# A Nanobody Against a DUF4348 Protein

A site built mainly from β-strands poses a mixed chemical problem: a binder must cover hydrophobic side chains, accommodate the charges among them and find partners for exposed backbone. The DUF4348 domain-containing protein of Elizabethkingia presented such a surface to a nanobody. All structures and binding effects here, however plausible, were computed rather than measured.

Target sequence: MKFLNLLFIPFILAGCSQRDENSTYSEEFQKYTGSYKIISYMSDLAVDLNNDKILSNELVDEIYILKNNQTFLDIIQNKSQNNIKLISMFLPKTHITYEYPSSPEGAVQDFSRYGFLSELEFNPDTFHLMKNKYIENGTIDNVEYNKTVLIDKQIKIINSKQLQAFVVKEYFDFNTKSWKALNIKIIFEKMY

Starting nanobody: QVQLQESGGGLVQPGGSLRLSCAASGFTGNIISMRWYRQAPGEEREFVAFIFLLADYTNYADSVKGRFTISRDNGKNTLYLQMNSLKPEDTAVYFCVAELLNGDESWGQGTQVTVSS

Structure prediction before any mutation:
């Protein structure tokens, strides 16, 4: 018995009709607009970023500013400019307040945030970023540094409140007293 | 460096209105967003309103949606929070916060809003 796989679907042909795709995706995209905190900052290497002599892969335990309800990501829709979609991302930036490579008193390493802004394209299960890197600027012991942060252009939509990103970012590891390039999986969670 | 100064707080009856101002001074060209927070005595700081300065986008806490409006004066470095239909629950110190492109943030000293029944 042979089945004829000829699909007569006039609606398939009408599926190429001009539709308001931006309006449809704009309403669905609005579910994701808002401000997000980081709830997981998982490194591929165990490191000591706060000089407590404890190695961890979950950098929320190493980077103090990740434990508060601070904003690290904003998903934005520009309603006045053709509903352009934007991501504003901040990641922890190392702020060392003592002379590299170490202090006998266990000098305090603090963290600030460093910003990244990109347009994005909304797809069913992802945000596709138009940029994949930024240069983080800073100083250590009055010496300027510039470090490239790489961002996977595909931000995965886990659910209505959670997004997943992958970045490659350098941090100073007190265990080895050197900068380490870390592959980091980030889980963002919507706050409002 | 950016410095923020809030003003416009005060005592108001329930159902009344106030407009808070946040004047920014110093190097303000790199501000990308601004927020209002509030904090009542003995409570955690609470998000109130957000404005992204590089796009037409605002967001509000559920508790103030429809009553509060965040805005900015064109050509001036002043952020506003229009607060209508005020309730005793809105009593708090209100802070404005600016976020800069480099990730730095600046906080004002706060302004007291008291809604007395």
């Amino acid at each position: 018995m042979k089945f004829l796989n000829l699909l007569f679907i006039p609606f398939i042909l009408a599926g190429c009709s001009q539709r308001d795709e931006n309006s449809t995706y704009s309403e669905e995209f609005q579910k994701y607009t808002g401000s997000y905190k980081i709830i997981s900052y998982m490194s591929d290497l165990a490191v000591d970023l706060n000089n407590d002599k404890i190695l961890s892969n979950e950098l929320v335990d190493e980077i103090y500013i990740l434990k508060n309800n601070q904003t690290f990501l904003d998903i934005i829709q520009n309603k006045s400019q053709n509903n352009i979609k934007l991501i504003s991302m901040f990641l922890p930036k190392t702020h060392i307040t003592y002379e590299y490579p170490s202090s006998p008193e266990g000098a305090v390493q603090d963290f600030s945030r460093y910003g990244f802004l990109s347009e994005l394209e909304f797809n069913p299960d992802t945000f596709h970023l138009m940029k994949n890197k930024y240069i983080e600027n800073g100083t250590i012991d009055n010496v300027e540094y510039n470090k490239t942060v790489l961002i996977d252009k595909q931000i995965k939509i886990i659910n209505s409140k959670q997004l997943q990103a992958f970045v490659v970012k350098e941090y100073f590891d007190f265990n080895t007293k050197s900068w380490k390039a870390l592959n980091i999986k980030i889980i963002f969670e919507k706050m409002y | 460096q950016v410095q923020l100064q809030e003003s416009g707080g005060g005592l108001v009856q329930p159902g009344g209105s106030l407009r808070l101002s946040c004047a920014a001074s110093g190097f303000t060209g790199n501000i990308i967003s601004m927020r209002w927070y509030r904090q009542a005595p003995g409570e955690e700081r609470e998000f109130v309103a957000f404005i992204f300065l590089l796009a037409d986008y605002t967001n509000y806490a559920d508790s103030v949606k429809g009553r509060f409006t965040i805005s900015r004066d064109n050509g001036k470095n002043t952020l506003y929070l229009q607060m209508n239909s005020l309730k005793p629950e809105d009593t708090a110190v209100y802070f404005c916060v600016a976020e800069l492109l480099n990730g730095d943030e600046s906080w004002g000293q706060g302004t007291q809003v008291t809604v007395s029944s």

Numbering runs sequentially along each chain, not by an antibody scheme, and residues belong to the nanobody unless labelled as the target's. Each candidate was made from the best design so far, called the reference.

## The CDR2 face

The first candidate, Y57V, replaced a CDR2 tyrosine that lay against target T33 and I76 and hydrogen-bonded to the backbone of target G34. Predicted recognition of the target was poorer. No reliable complex emerged, perhaps because valine has neither the ring's reach nor its hydroxyl.

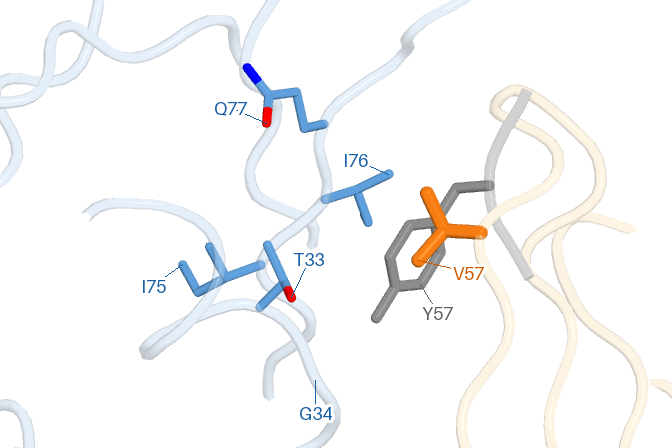
Y57V beside target T33, G34 and I76, with the old side chain gray, the new one orange and target residues blue. These views use one predicted model apiece and draw its polar contacts as dashes; the text goes by what most predictions agree on, which may be fewer bonds.

In F50M+E99M, the CDR2 phenylalanine had rested on target D74, while the CDR3 glutamate had formed a salt bridge with target R113 despite lying near that same aspartate. The modelled hold on the target was weaker, and the binding mode became uncertain. Methionine relieves charge repulsion but forfeits the salt bridge, although either replacement could have been responsible.

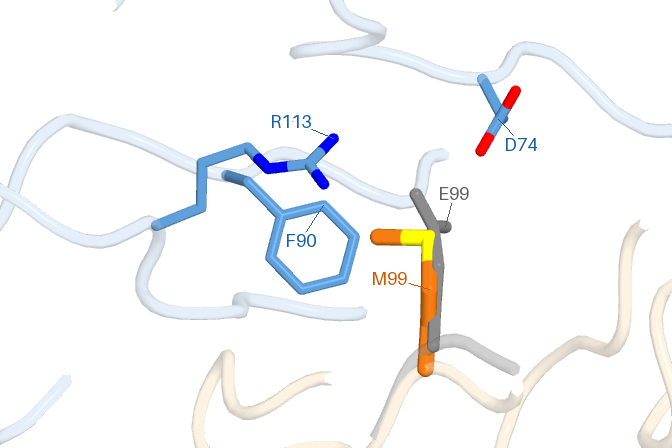
E99M with target D74, F90 and R113.

F50H+A55V changed the ring over target D74 and a CDR2 alanine touching target N78. Predicted affinity increased, and this candidate became the reference. H50 only grazed target S35 and D74, whereas V55 reached target L86 as well as N78, and framework Y37 gained a hydrogen bond to target Y192. Extra hydrophobic contact from valine was a plausible cause, but the pair left the credit unsettled.

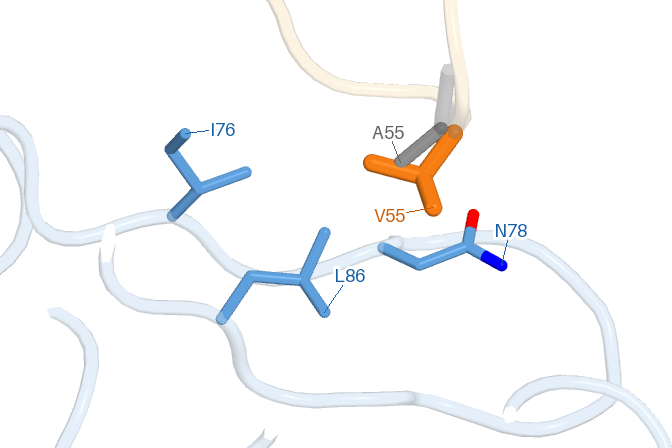
A55V near target I76, N78 and L86, with the old binder laid onto the new pose.

## CDR3 along the target strand

E105P replaced a CDR3 glutamate that lay against target R113 and formed a salt bridge with it. In the model, it strongly favored complex formation and was carried forward. Proline kept the packing without the charge, L101 regained a backbone hydrogen bond with target G115, and N102 settled against target Y114. The loop's fit along the strand apparently mattered more than this salt bridge.

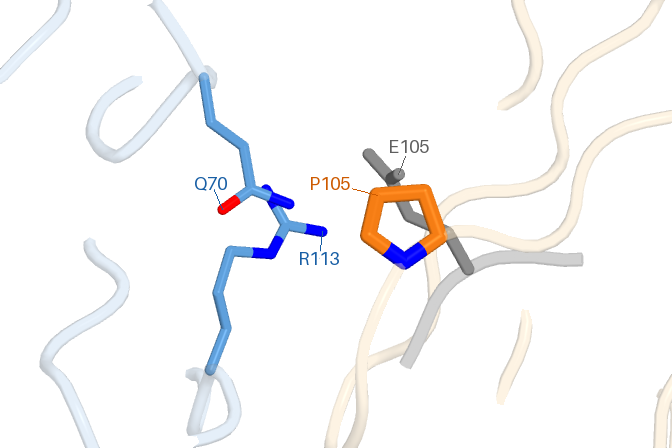
E105P with target Q70 and R113.

G103E+P105G altered two CDR3 contacts with target R113, the glycine's backbone hydrogen bond and the proline's packing. In silico, affinity was on par with the reference, which was retained. E103 merely brushed the strand, but G105 now supplied a backbone bond to target R113. Since flexible glycine was tolerated, rigidity alone probably did not explain proline's benefit.

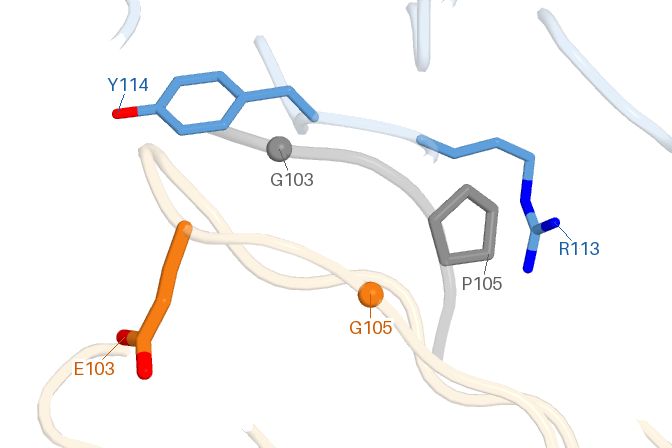
G103E+P105G near target R113 and Y114, with the old binder laid onto the new pose.

## Position 50 and CDR1

H50F restored phenylalanine where histidine had lightly touched target S35 and D74. Predicted recognition was intact, and the reference kept its histidine. Phenylalanine lay against target D74 and I76 without a net benefit. With the two rings interchangeable here, A55V became the likelier source of the earlier gain.

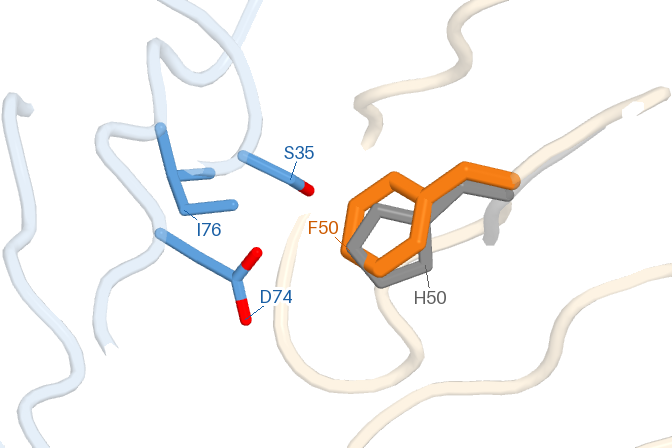
H50F with target S35, D74 and I76.

H50R+G103Q replaced the same histidine and the glycine whose backbone paired with target R113. The computed hold was much weaker, with no dependable pose. Arginine might seem suited to target D74, but R35 already formed that salt bridge, and a second cation may have crowded it. The glutamine's share was unresolved.

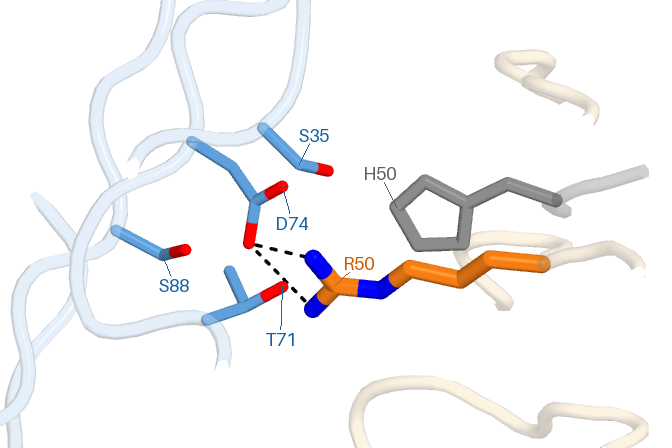
H50R with target S35, T71, D74 and S88.

G29R+N30D put charges at two CDR1 positions that had no lasting target contact. Predicted affinity was maintained, and the reference stood. Neither new side chain found a steady partner, consistent with positions outside the interface.

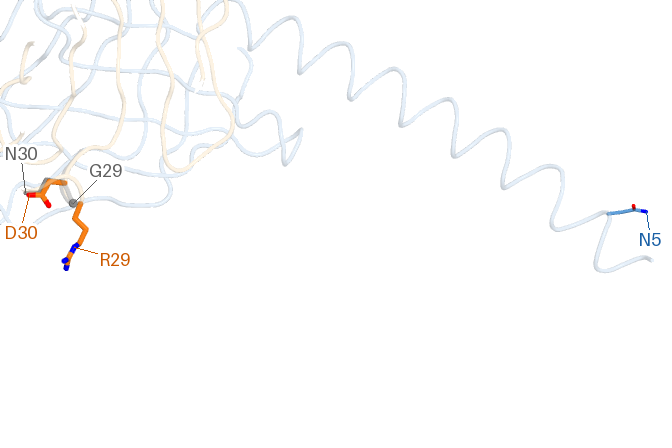
G29R+N30D with target N5.

## The CDR2 loop and its surroundings

In Y57P+L100Y, the tyrosine had covered target I76, and the CDR3 leucine had skimmed target F90 and R113. The pair strongly disfavored complex formation in the model, and no trustworthy arrangement was found. Proline removes the ring and constrains the backbone, though added bulk at position 100 may also have contributed.

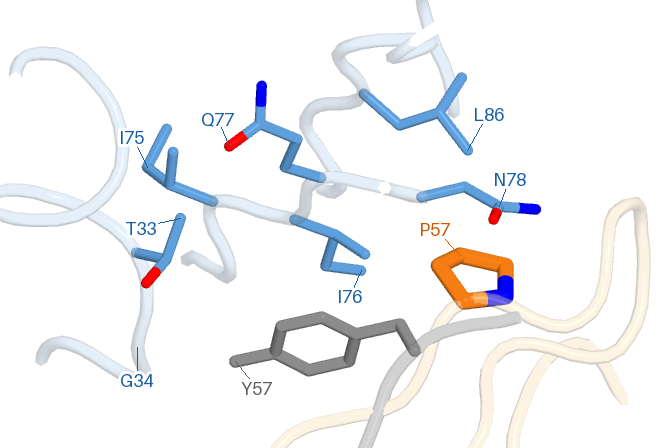
Y57P near target T33, G34 and I76.

L54V shortened a CDR2 leucine that made no persistent contact with the target. In silico, affinity declined relative to the reference. Valine made none either, so the contacts did not explain the loss.

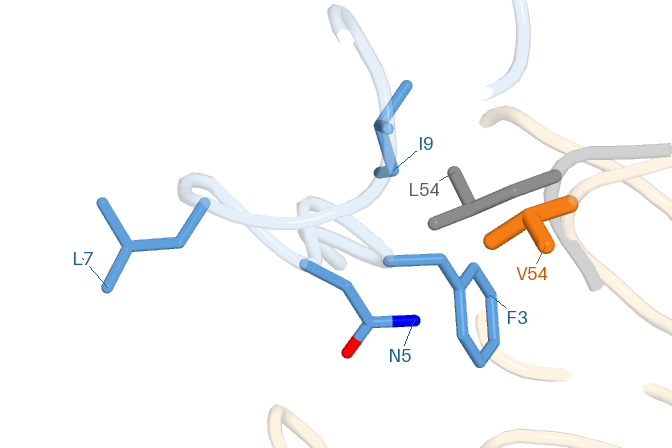
L54V with target F3, N5, L7 and I9.

G29N added a small polar side chain at a CDR1 position free of stable target contacts. Predicted recognition was intact, and the reference was unchanged. Asparagine also stayed unengaged, again suggesting a permissive position.

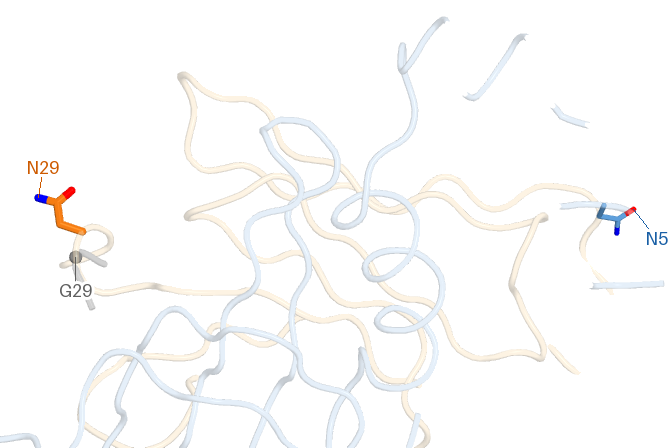
G29N with target N5.

L54F+Y57F enlarged the unengaged leucine and removed the hydroxyl from the ring on target I76. The modelled hold was weaker. F54 found no steady partner, while F57 lay against target T33 and I76. The hydroxyl, able to bond to target G34, may have mattered, but position 54 had already proved sensitive by itself.

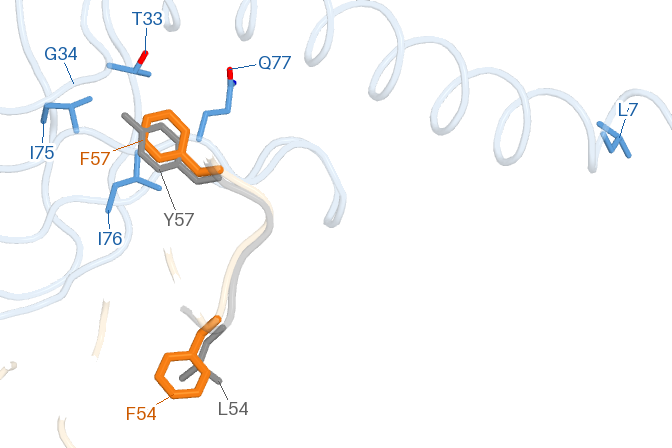
L54F+Y57F near target L7, T33, G34 and I76.

## CDR3 and the contacts across the sheet

D104K+P105S replaced the CDR3 residues resting on target S112 and R113, respectively. Predicted affinity decreased sharply. S105 hydrogen-bonded to target R113, but K104 lost contact, L101 lost its backbone pairing with target G115, and I32 left target F90. Lysine near the target arginine may have displaced the loop, although the serine could not be excluded.

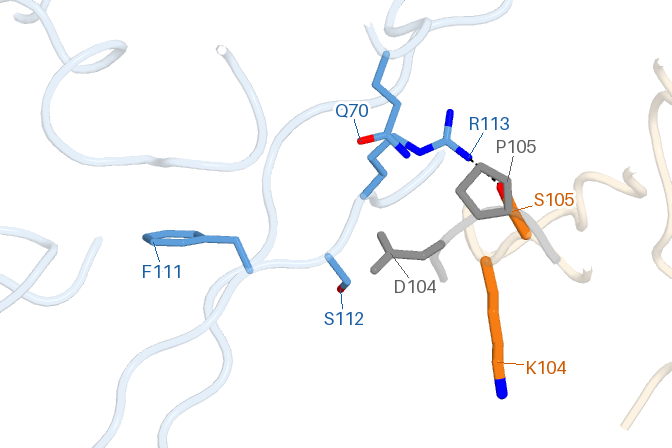
D104K+P105S with target Q70, F111, S112 and R113.

L54T+L101P changed the unengaged CDR2 leucine and the CDR3 leucine that both touched target G115 and paired with its backbone. The combination was predicted to disfavor complex formation strongly. P101 kept a backbone bond but lost the packing, and T54 remained unengaged. The leucine's lost surface may have compounded a penalty at position 54.

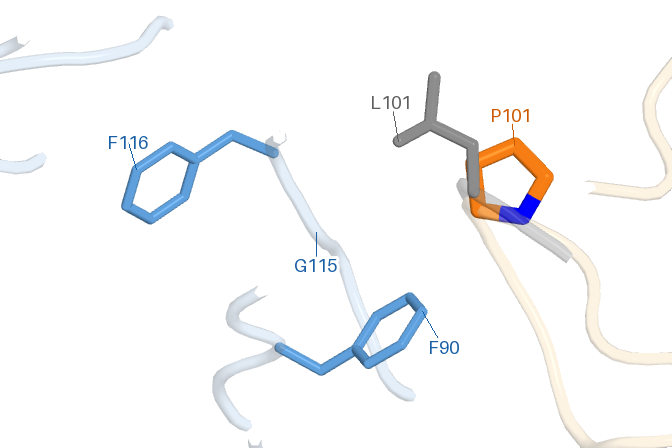
L101P with target F90, G115 and F116.

In R35Y+Y57L, the CDR1 arginine had hydrogen-bonded to target S35, touched T71 and formed a salt bridge with D74, while the tyrosine had covered target I76. In silico, affinity fell far below the reference, and the complex could not be modelled reliably. Losing both the aspartate's counter-charge and the aromatic ring offered a likely explanation, without separating their effects.

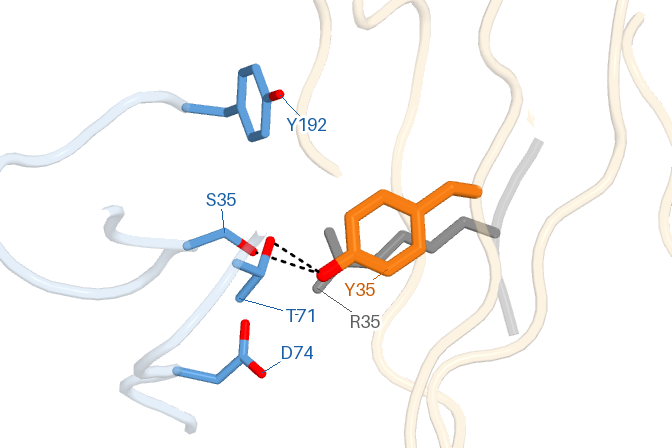
R35Y with target S35, T71, D74 and Y192.

N102E+D104N moved a negative charge within CDR3, where N102 had hydrogen-bonded to target K93 and touched Y114, and D104 had rested on target S112. Predicted recognition was better, and this candidate became the reference. E102 lay against target Y114 and hydrogen-bonded to it, while N104 kept the serine contact and bonded to the backbone of target R113. Unlike a carboxylate, an amide can donate a hydrogen bond, which may have helped, but neither replacement was tested alone.

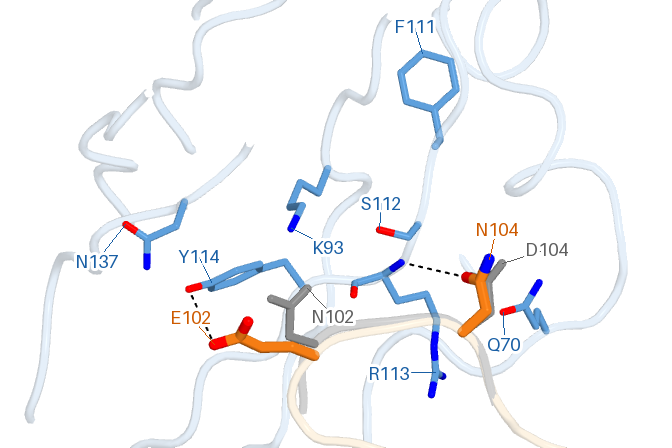
N102E+D104N near target K93, S112, R113 and Y114.

G103E, now by itself, replaced the glycine paired with the backbone of target R113. The computed hold was unchanged, and glycine was retained. Glutamate only grazed the arginine, but L101 gained contact with target F90 and F116, perhaps compensating for the lost bond.

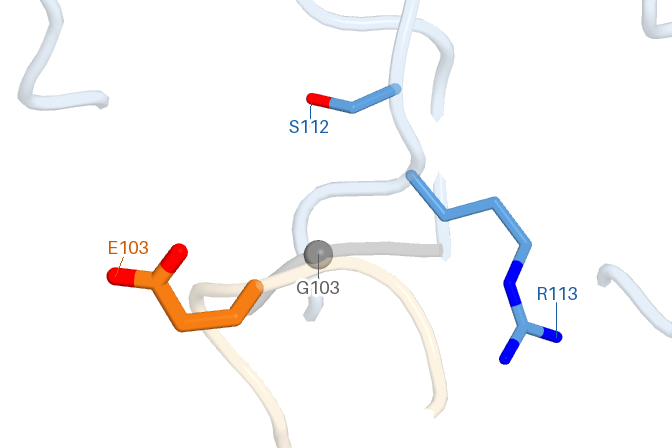
G103E with target S112 and R113.

F52M replaced a CDR2 ring lying on target I76. Predicted affinity decreased greatly. Methionine still touched that isoleucine, but L101 lost contact with target L117, and P105 with target R113. A broad, rigid ring may have seated the nanobody in a way that a flexible chain could not.

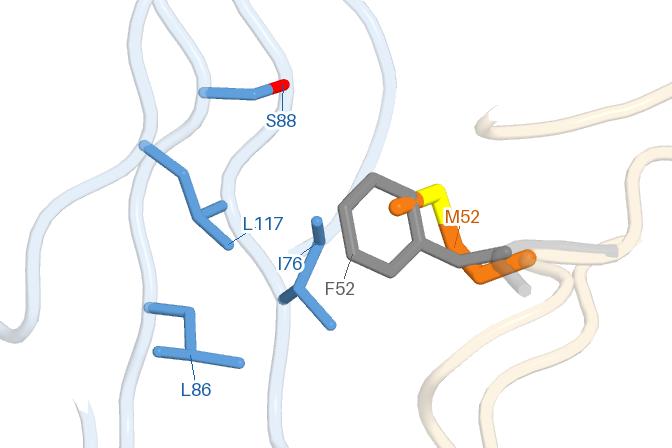
F52M with target I76, L86, S88 and L117.

## The assembled interface

The best design carried F50H+A55V+N102E+D104N+E105P. It had a confidently modelled interface and was predicted to bind far better than the starting nanobody.

Final nanobody: QVQLQESGGGLVQPGGSLRLSCAASGFTGNIISMRWYRQAPGEEREFVAHIFLLVDYTNYADSVKGRFTISRDNGKNTLYLQMNSLKPEDTAVYFCVAELLEGNPSWGQGTQVTVSS

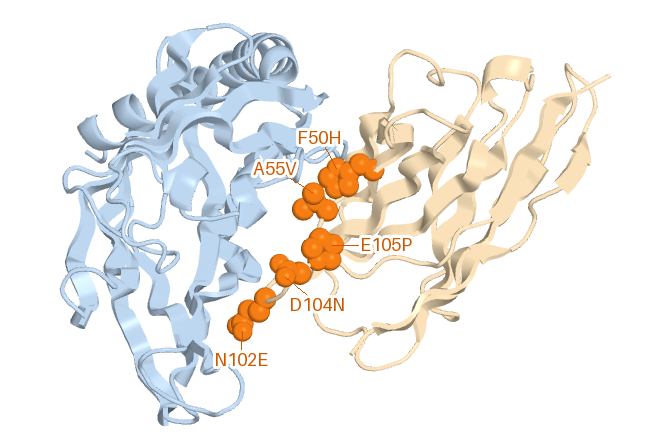
The whole final complex, with the target pale blue, the binder pale orange and side chains that differ from the start as orange spheres.

The predictions favored aromatic cover for target I76, from F52 and Y57, with the tyrosine hydroxyl reaching the backbone of target G34 and a small hydrophobe, V55, reaching target L86. They retained R35 opposite target D74, E99 opposite target R113, I32 on target F90, and framework Y37 and F47 at target Y192. Along target S112 to G115, they favored a closely fitted CDR3: leucine at 101, backbone hydrogen bonds, glutamate at 102 together with asparagine at 104, and proline rather than glutamate at 105.

Positions 29, 30 and 103 accepted some variation, and position 50 took either histidine or phenylalanine. The predictions argued against losing the ring at 52 or 57, and against replacing L54 despite its lack of steady contacts. On the weaker evidence of paired replacements, they also discouraged removing the charge at 35 or 99, placing a cation at 50 or 104, and introducing proline at 101.